Mutations in a minibinder against an Acholeplasmataceae dTTP/UTP pyrophosphatase

The target was dTTP/UTP pyrophosphatase from an Acholeplasmataceae bacterium, with this sequence: MMYILASASPRRKEILEKANQKFEIITSNYVESNLGIDDPYKLVEELAYGKALEVAKKHPNRIIIGADTIVVVEGEVIGKPKDFNDAFKILKKLSNHYQEVVTGVALIYNDKVHKFHAVSEVIFRELNDQEIIDYINTGEPYDKAGAYAIQGKANDFVTSFNGEIENIMGFPIKRFLKEVKKFKEEINV

The starting design was a 64-residue minibinder: MKGWTSEEVREFLRRKLRELRETSDDDDEEIRRKVFKLGYELFVAIGKSKHEAFKEALRFIRSQ

Predicted starting complex, target first:
Amino acid sequence: MMYILASASPRRKEILEKANQKFEIITSNYVESNLGIDDPYKLVEELAYGKALEVAKKHPNRIIIGADTIVVVEGEVIGKPKDFNDAFKILKKLSNHYQEVVTGVALIYNDKVHKFHAVSEVIFRELNDQEIIDYINTGEPYDKAGAYAIQGKANDFVTSFNGEIENIMGFPIKRFLKEVKKFKEEINV
Amino acid sequence: MKGWTSEEVREFLRRKLRELRETSDDDDEEIRRKVFKLGYELFVAIGKSKHEAFKEALRFIRSQ
Repeated sequence: MMYILASASPRRKEILEKANQKFEIITSNYVESNLGIDDPYKLVEELAYGKALEVAKKHPNRIIIGADTIVVVEGEVIGKPKDFNDAFKILKKLSNHYQEVVTGVALIYNDKVHKFHAVSEVIFRELNDQEIIDYINTGEPYDKAGAYAIQGKANDFVTSFNGEIENIMGFPIKRFLKEVKKFKEEINV
Repeated sequence: MKGWTSEEVREFLRRKLRELRETSDDDDEEIRRKVFKLGYELFVAIGKSKHEAFKEALRFIRSQ
């Protein structure tokens, strides 16, 4: 069975390809609404579900993969920066601080739904204002939760992490392989 | 946690890990993540810097 990845993320595409998964990319114009969900782990699962659901409605008998990634600091959800000033505030908050990178994943097959999340913990070294400004001016922050890419120029910001590096990149491939195997067994495919 | 040594933190974490493995419905990866986070918080509480606490918690969980 060839999956449908309901995500345009190049990083998620690369991660799945490196794991020899067979899929095609089909996305929708899912627009996030205020879900009113306070639990960040539940929130990210529901965001992943929303992305997959619209695709699943049009593609029966296919496993649809939705995904969403957030950063959590002291219980606060940090998404993609809106502009330069927001990126600066985000990176100041992450400076010399513990963070969680949380990716929600939703698997949909017809009317069957399986959701989960994966967490990786990351700690940054202390960042001075100038290096934050220089990093934002590279343009890397703007399409990434937490305003950084671990594989990019911000690799130097990270002193340690715990958990899958692929989850920090945007998709928890080892956890996905376990969960999709169980899901296939449940739906007899 | 005032007055605890690093070894007392590690012993507490070992007991907590065993308890969660015996009683929790969570899979082992989730249990280990919870114990890692608790370890980080406890090492900070006994006076480790954030980076030392992160390293100590990481060394602990990797040894399990």

All structures and binding outcomes here are predictions drawn from modelled interfaces, and none was measured.

Trial 1 made Y40W in the starting design, and computed binding went down sharply. The binder's Tyr40, in helix 2, had rested against Tyr98 on a strand of the target. With tryptophan there, the binder could not be placed reliably, so the new contacts were unknown. The larger double ring may have been too bulky for the space beside target Tyr98. The mutation was dropped.

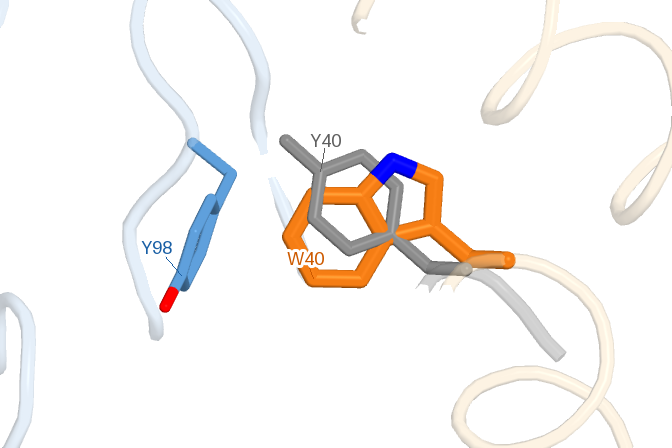
Y40W beside target Tyr98, with the old side chain in gray, the new one in orange and the target's residues in blue. Here and below, any dashes link polar atoms that lie close in one sampled model; the description keeps to bonds found in a majority of the models.

Trial 2 combined F36H + F54Y and ranked far worse than the starting design. The binder's Phe36, in helix 2, had touched target Tyr98, Glu121 and Asn162. Its Phe54, in helix 3, had lain across target Tyr98, Glu121, Val122, Ile123, Ser160 and Phe161. The variant had no dependable binding arrangement. Both replacements added polar atoms that would be costly to bury without hydrogen-bond partners, but the loss could not be assigned to either alone.

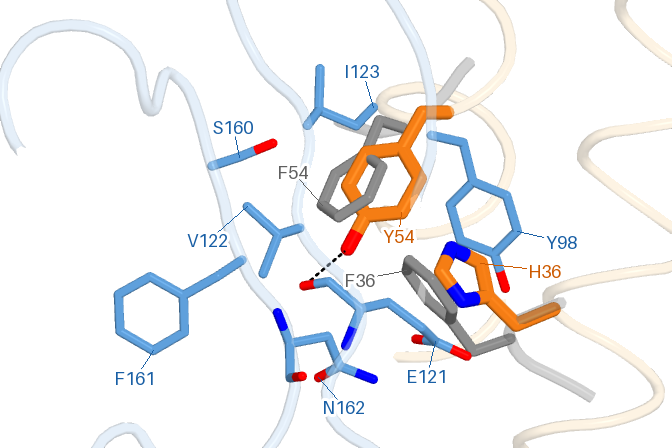
F36H + F54Y with target Tyr98, Glu121, Val122, Ile123, Ser160, Phe161 and Asn162.

Trial 3 tested E30N, which left the ranking essentially unchanged. Neither the glutamate nor the asparagine at this helix 2 position made a lasting contact with the target, so removing the charge apparently mattered little in this setting. The starting design remained the best design so far.

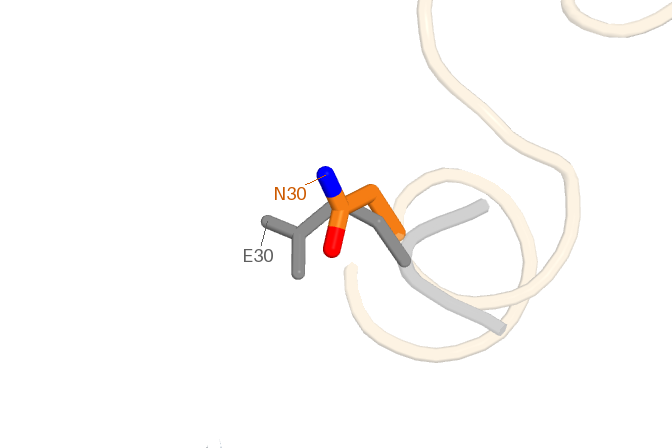
E30N, with no target residue near enough to be drawn.

In trial 4, F54L underperformed in silico by a wide margin. The broad contact of the binder's Phe54 with the target strands gave way to an uncertain placement of the whole binder. Leucine is hydrophobic too, but it is smaller and lacks a flat face, which suggested that the site needed a particular shape as well as a nonpolar side chain.

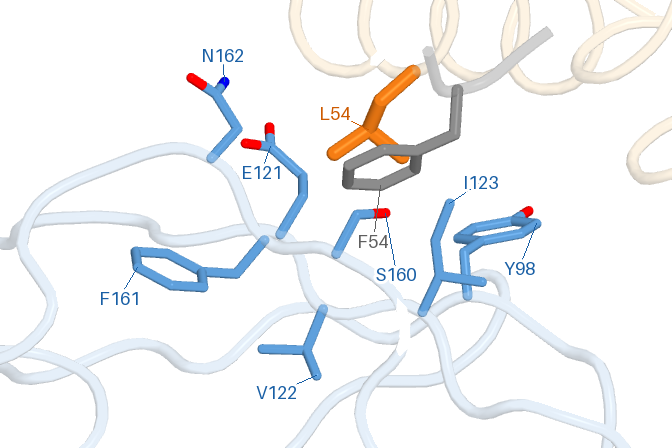
F54L among target Tyr98, Glu121, Val122, Ile123, Ser160, Phe161 and Asn162.

Trial 5 paired R33V + F54W, and the predicted effect was strongly negative. The binder's Arg33, in helix 2, had formed a salt bridge with target Glu100 and leaned on target Val119. Valine could not form that bridge and is less suited to a helix, while tryptophan may have overfilled the site of binder Phe54. No trustworthy complex emerged, and the two effects could not be separated.

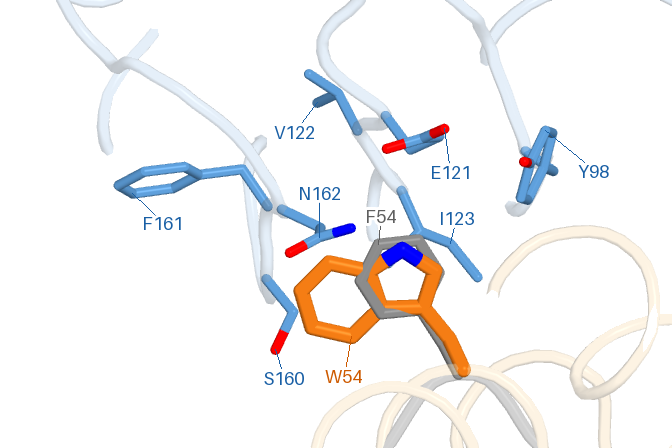
F54W, with the variant overlaid on the earlier design's pose, near target Tyr98, Glu121, Val122, Ile123, Ser160, Phe161 and Asn162.

K37N, in trial 6, was far inferior by the score. The binder's Lys37 had reached from helix 2 to make a salt bridge with target Glu100, and with asparagine the binding position became unresolved. A short, neutral side chain offers neither the charge nor the long hydrocarbon stem of lysine, and it favors a helix less. Any of these differences could have contributed.

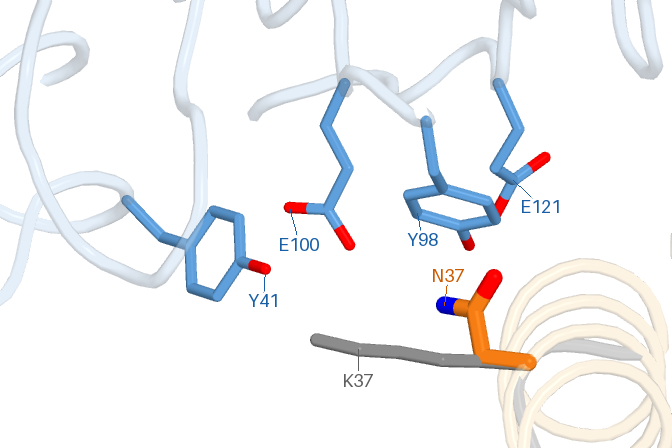
K37N, with the variant overlaid on the earlier design's pose, near target Tyr41, Tyr98, Glu100 and Glu121.

Trial 7 introduced F54M, and computed binding fell steeply. Again the modelling could not settle where the binder sat. Methionine is long and nonpolar, but its flexible chain probably could not reproduce the rigid surface that Phe54 had presented between target Tyr98 and Phe161.

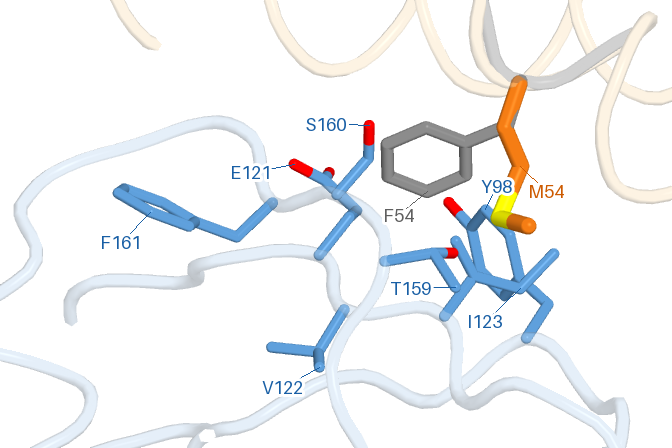
F54M, with the variant overlaid on the earlier design's pose, near target Tyr98, Glu121, Val122, Ile123, Thr159, Ser160 and Phe161.

With F36Y, trial 8 ranked much worse than the starting design. A single added hydroxyl, on the ring that had touched target Tyr98, Glu121 and Asn162, was enough to leave the complex poorly defined. The likely reading was that this site had little room or no suitable partner for a polar group on the ring.

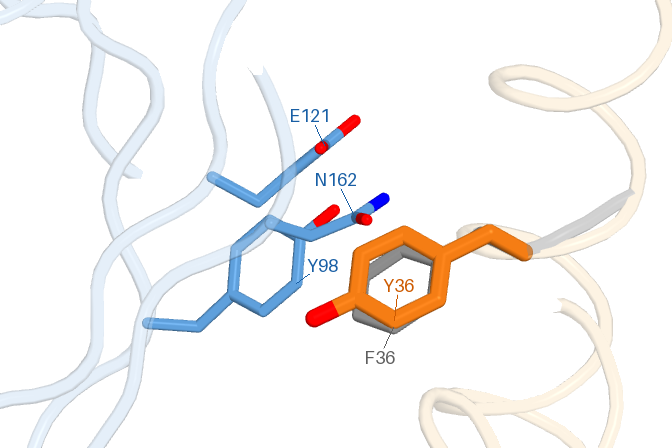
F36Y, with the variant overlaid on the earlier design's pose, near target Tyr98, Glu121 and Asn162.

Trial 9 made R33A, which outperformed the starting design in silico. Alanine kept the contact with target Val119 and gave up the salt bridge to target Glu100. Elsewhere, the binder's loop residue Asp27 came against target Arg175 and formed salt bridges with both Arg175 and Lys178. The small side chain may have let this end of the binder settle closer to the target helix, more than repaying the lost charge pair. This variant became the best design so far.

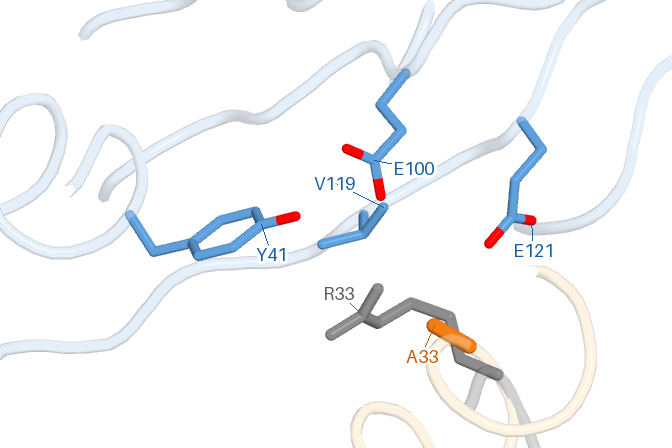
R33A with target Tyr41, Glu100, Val119 and Glu121.

Trial 10 added E30N to the Ala33 design, and the predicted effect was strongly positive. In this background the binder's Glu30 had formed a salt bridge with target Arg175. Asn30 instead hydrogen bonded to Arg175 and to both the side chain and backbone of target His117, and it nestled against that histidine. An amide can both donate and accept hydrogen bonds, which probably suited this spot between a strand and a helix. The same mutation had been neutral in trial 3, so its value depended on R33A, apparently because that change brought position 30 within reach of the target. Both mutations were carried forward.

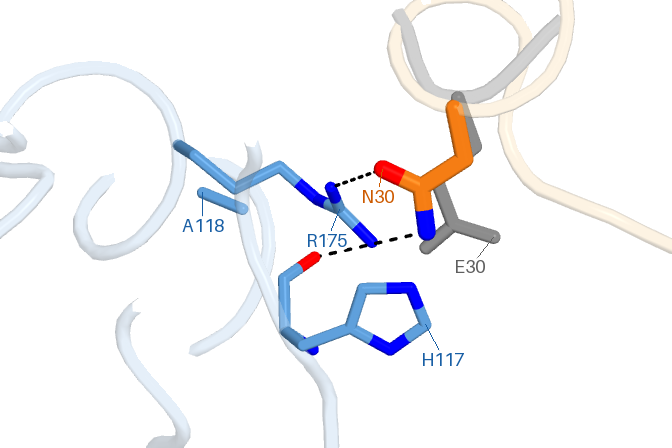
E30N with target His117, Ala118 and Arg175.

In trial 11, F54I ranked far below the best design so far. Isoleucine touched target His97, Tyr98 and Ile123 but no longer reached Glu121, Val122, Ser160 or Phe161. The binder's Leu58 gained a contact with target Ile123, and its Arg62 hydrogen bonded to target Ser160 and the Phe161 backbone. However, binder Asn30, Phe36 and Lys37 lost their respective contacts with target Arg175, Asn162 and Tyr98. The compact, branched side chain seemed unable to hold the wider interface in register.

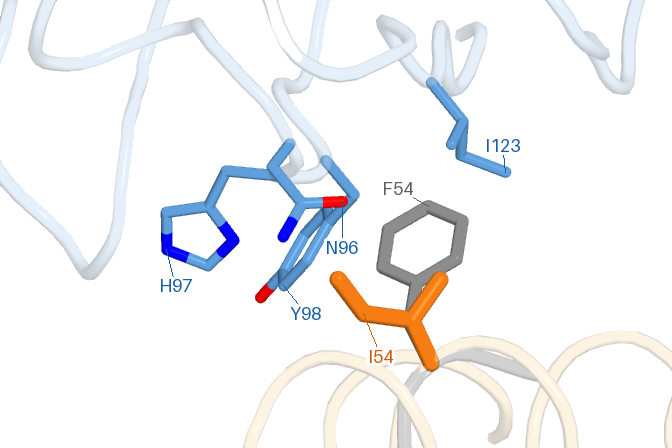
F54I, with the old binder overlaid on the new pose, near target Asn96, His97, Tyr98 and Ile123.

Trial 12 reversed a charge with K50D and proved greatly inferior by the score. The binder's Lys50, in helix 3, had hydrogen bonded to the backbone of target Asn96, whereas aspartate bonded to target His97. Binder His51 gained a close contact with target Asn96, and binder Lys37 came against target Glu100 while leaving Tyr98. Aspartate cannot donate a hydrogen bond to a backbone carbonyl as lysine can, which may have mattered, though these modest changes did not fully explain so large a drop.

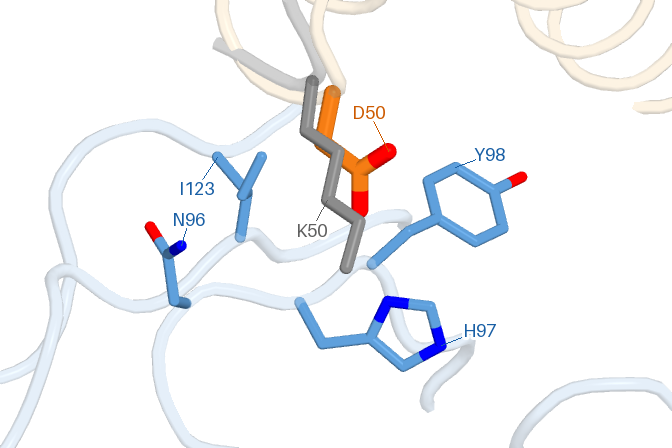
K50D with target Asn96, His97, Tyr98 and Ile123.

D27E, in trial 13, left computed binding about level. The longer loop side chain still touched target Arg175 and still sat near the like charge of target Glu179, but it exchanged the salt bridges to Arg175 and Lys178 for one to target Lys182. The bridge from binder Lys37 to target Glu100 also disappeared, so that pair did not seem indispensable. With several basic residues nearby, the target helix appeared to accommodate either acid. Asp27 was retained.

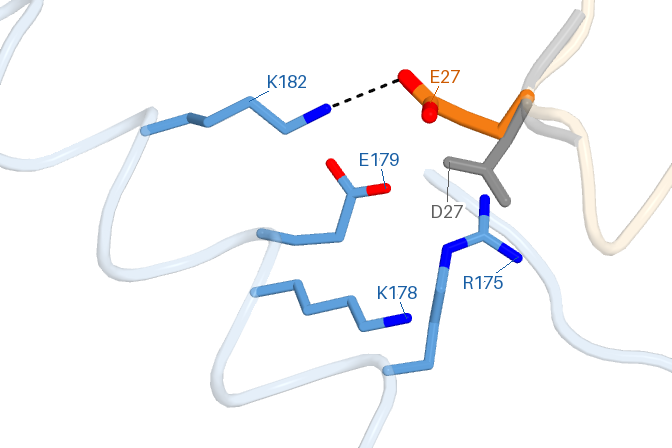
D27E with target Arg175, Lys178, Glu179 and Lys182.

Trial 14 applied F54M to the design carrying Ala33 and Asn30, and it underperformed heavily in silico. The binder shifted, with methionine lying against target Asn96, His97, Tyr98 and Ile123, away from Ser160 and Phe161. Binder Asn30 gained a hydrogen bond to the backbone of target Val119, and binder Tyr40 met target His97. The same contacts with target Arg175, Asn162 and Tyr98 were lost as with isoleucine. The improvements in helix 2 had evidently not made the ring at position 54 replaceable.

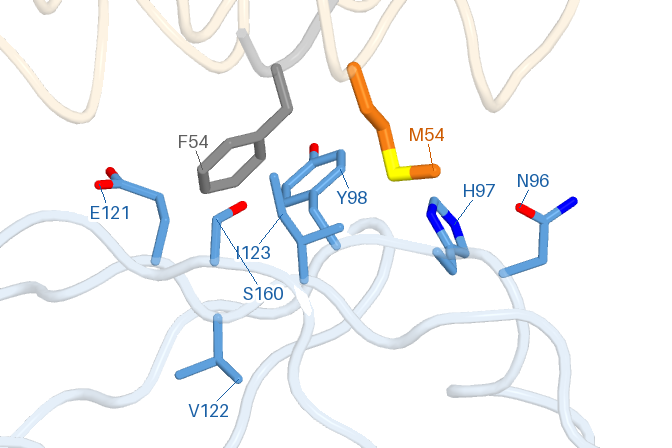
F54M with target Asn96, His97, Tyr98, Glu121, Val122, Ile123 and Ser160.

Trial 15 tested N30T, and its predicted effect was negative. Threonine kept a hydrogen bond to target His117 and touched target Tyr41, but it lost the bonds to the His117 backbone and to Arg175. Binder Glu29 picked up a salt bridge with target Arg175, while binder Asp27 lost its close contact with that arginine and its bridge to target Lys178. Binder Lys37 also parted from target Glu100. One hydroxyl on a shorter side chain probably could not span the partners that the amide had linked, and Asn30 stayed.

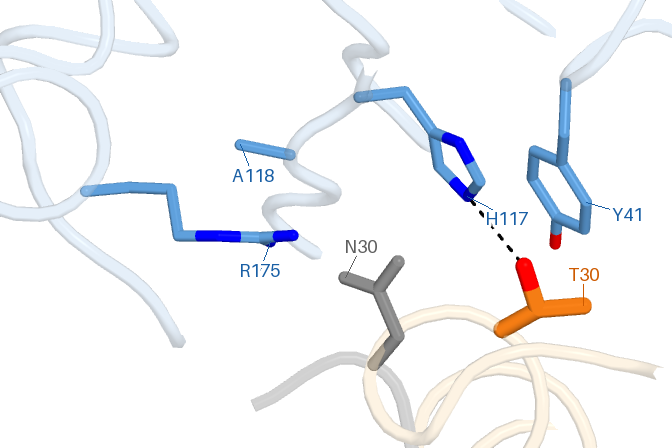
N30T with target Tyr41, His117, Ala118 and Arg175.

Trial 16 combined E29D + E41Y, both in helix 2, and computed binding went up. The binder's Glu29 had bridged to target Lys178 while lying near the like charge of target Glu164. Asp29 kept the bridge without that unfavorable neighbor. The binder's Glu41 had made no lasting contact, but its new Tyr41 rested against target Tyr98, and binder Lys37 gained closer contact with target Glu100. Less repulsion and more aromatic contact were both plausible causes, and neither mutation was tested alone. The pair was carried forward.

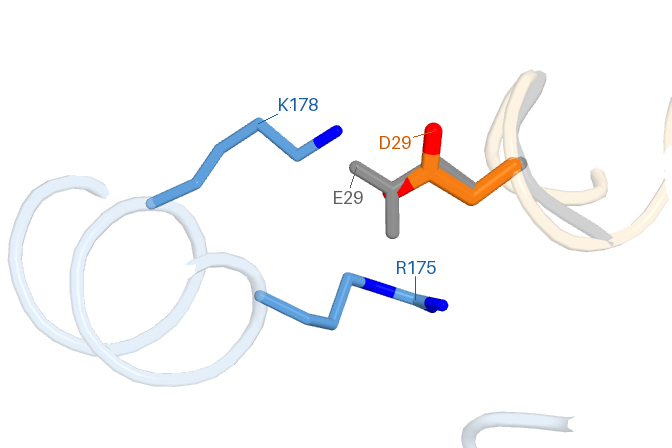
E29D with target Arg175 and Lys178.

In trial 17, A33K was far inferior by the score to the best design so far. Alanine had touched only target Val119. Lysine kept that contact, lay against target Glu121 in a salt bridge, and hydrogen bonded to the backbones of target Val119 and Asn162. Meanwhile binder Asn30 pressed against target His117 but lost its bond to that residue's backbone. The added contacts did not account for the decline. As with the original arginine, a long, charged side chain may have been costly to bury here and may have hindered the fit around Asn30.

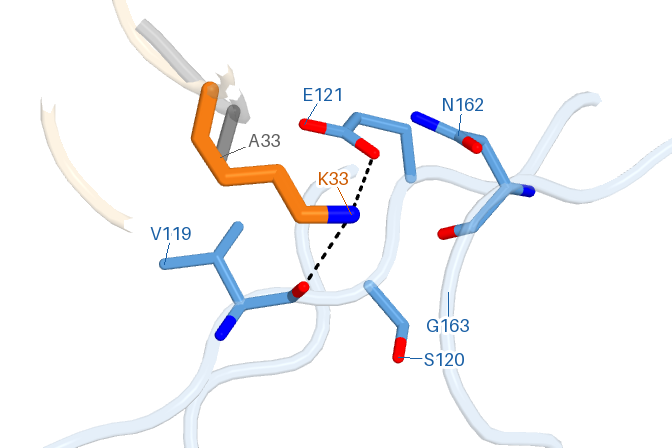
A33K with target Val119, Ser120, Glu121, Asn162 and Gly163.

The best design overall came from trial 16 and carried E29D + E30N + R33A + E41Y. It ranked far better than the starting design, and its interface was predicted with confidence. Its sequence was: MKGWTSEEVREFLRRKLRELRETSDDDDDNIRAKVFKLGYYLFVAIGKSKHEAFKEALRFIRSQ

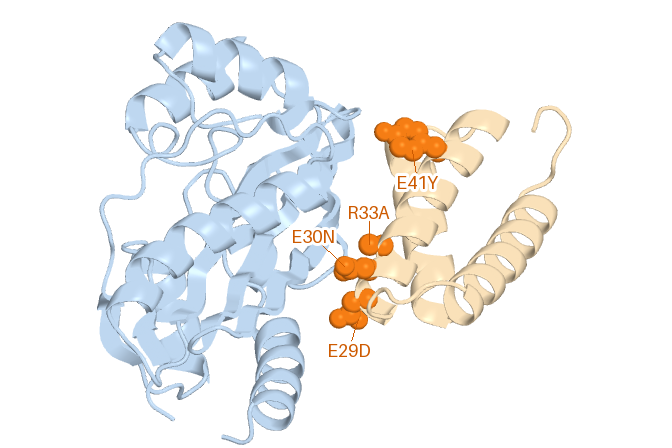
The whole final complex, with the target in pale blue, the binder in pale orange and the side chains that differ from the start as orange spheres.

For this target, the predictions favor an aromatic core over the strands around target Tyr98, Glu121, Ile123 and Phe161. In the binder, that means phenylalanine at 54 and 36 and tyrosine at 40. Lys37 is favored beside target Tyr98 and Glu100, and Lys50 at the backbone of target Asn96. Binder His51 and Leu58 also contacted the strands in the final model, but were never varied.

Toward the target's helix, the predictions favor a small alanine at binder position 33, against target Val119, together with an asparagine at 30 that links target His117 and Arg175. Either acid suits binder position 27, facing the basic residues of that helix. Asp29 and Tyr41 in the binder are supported only as a pair. The changes predicted to be worth avoiding are aliphatic side chains at 54, tyrosine at 36, tryptophan at 40, asparagine at 37, aspartate at 50, threonine at 30, and long basic side chains at 33, even when they add a salt bridge.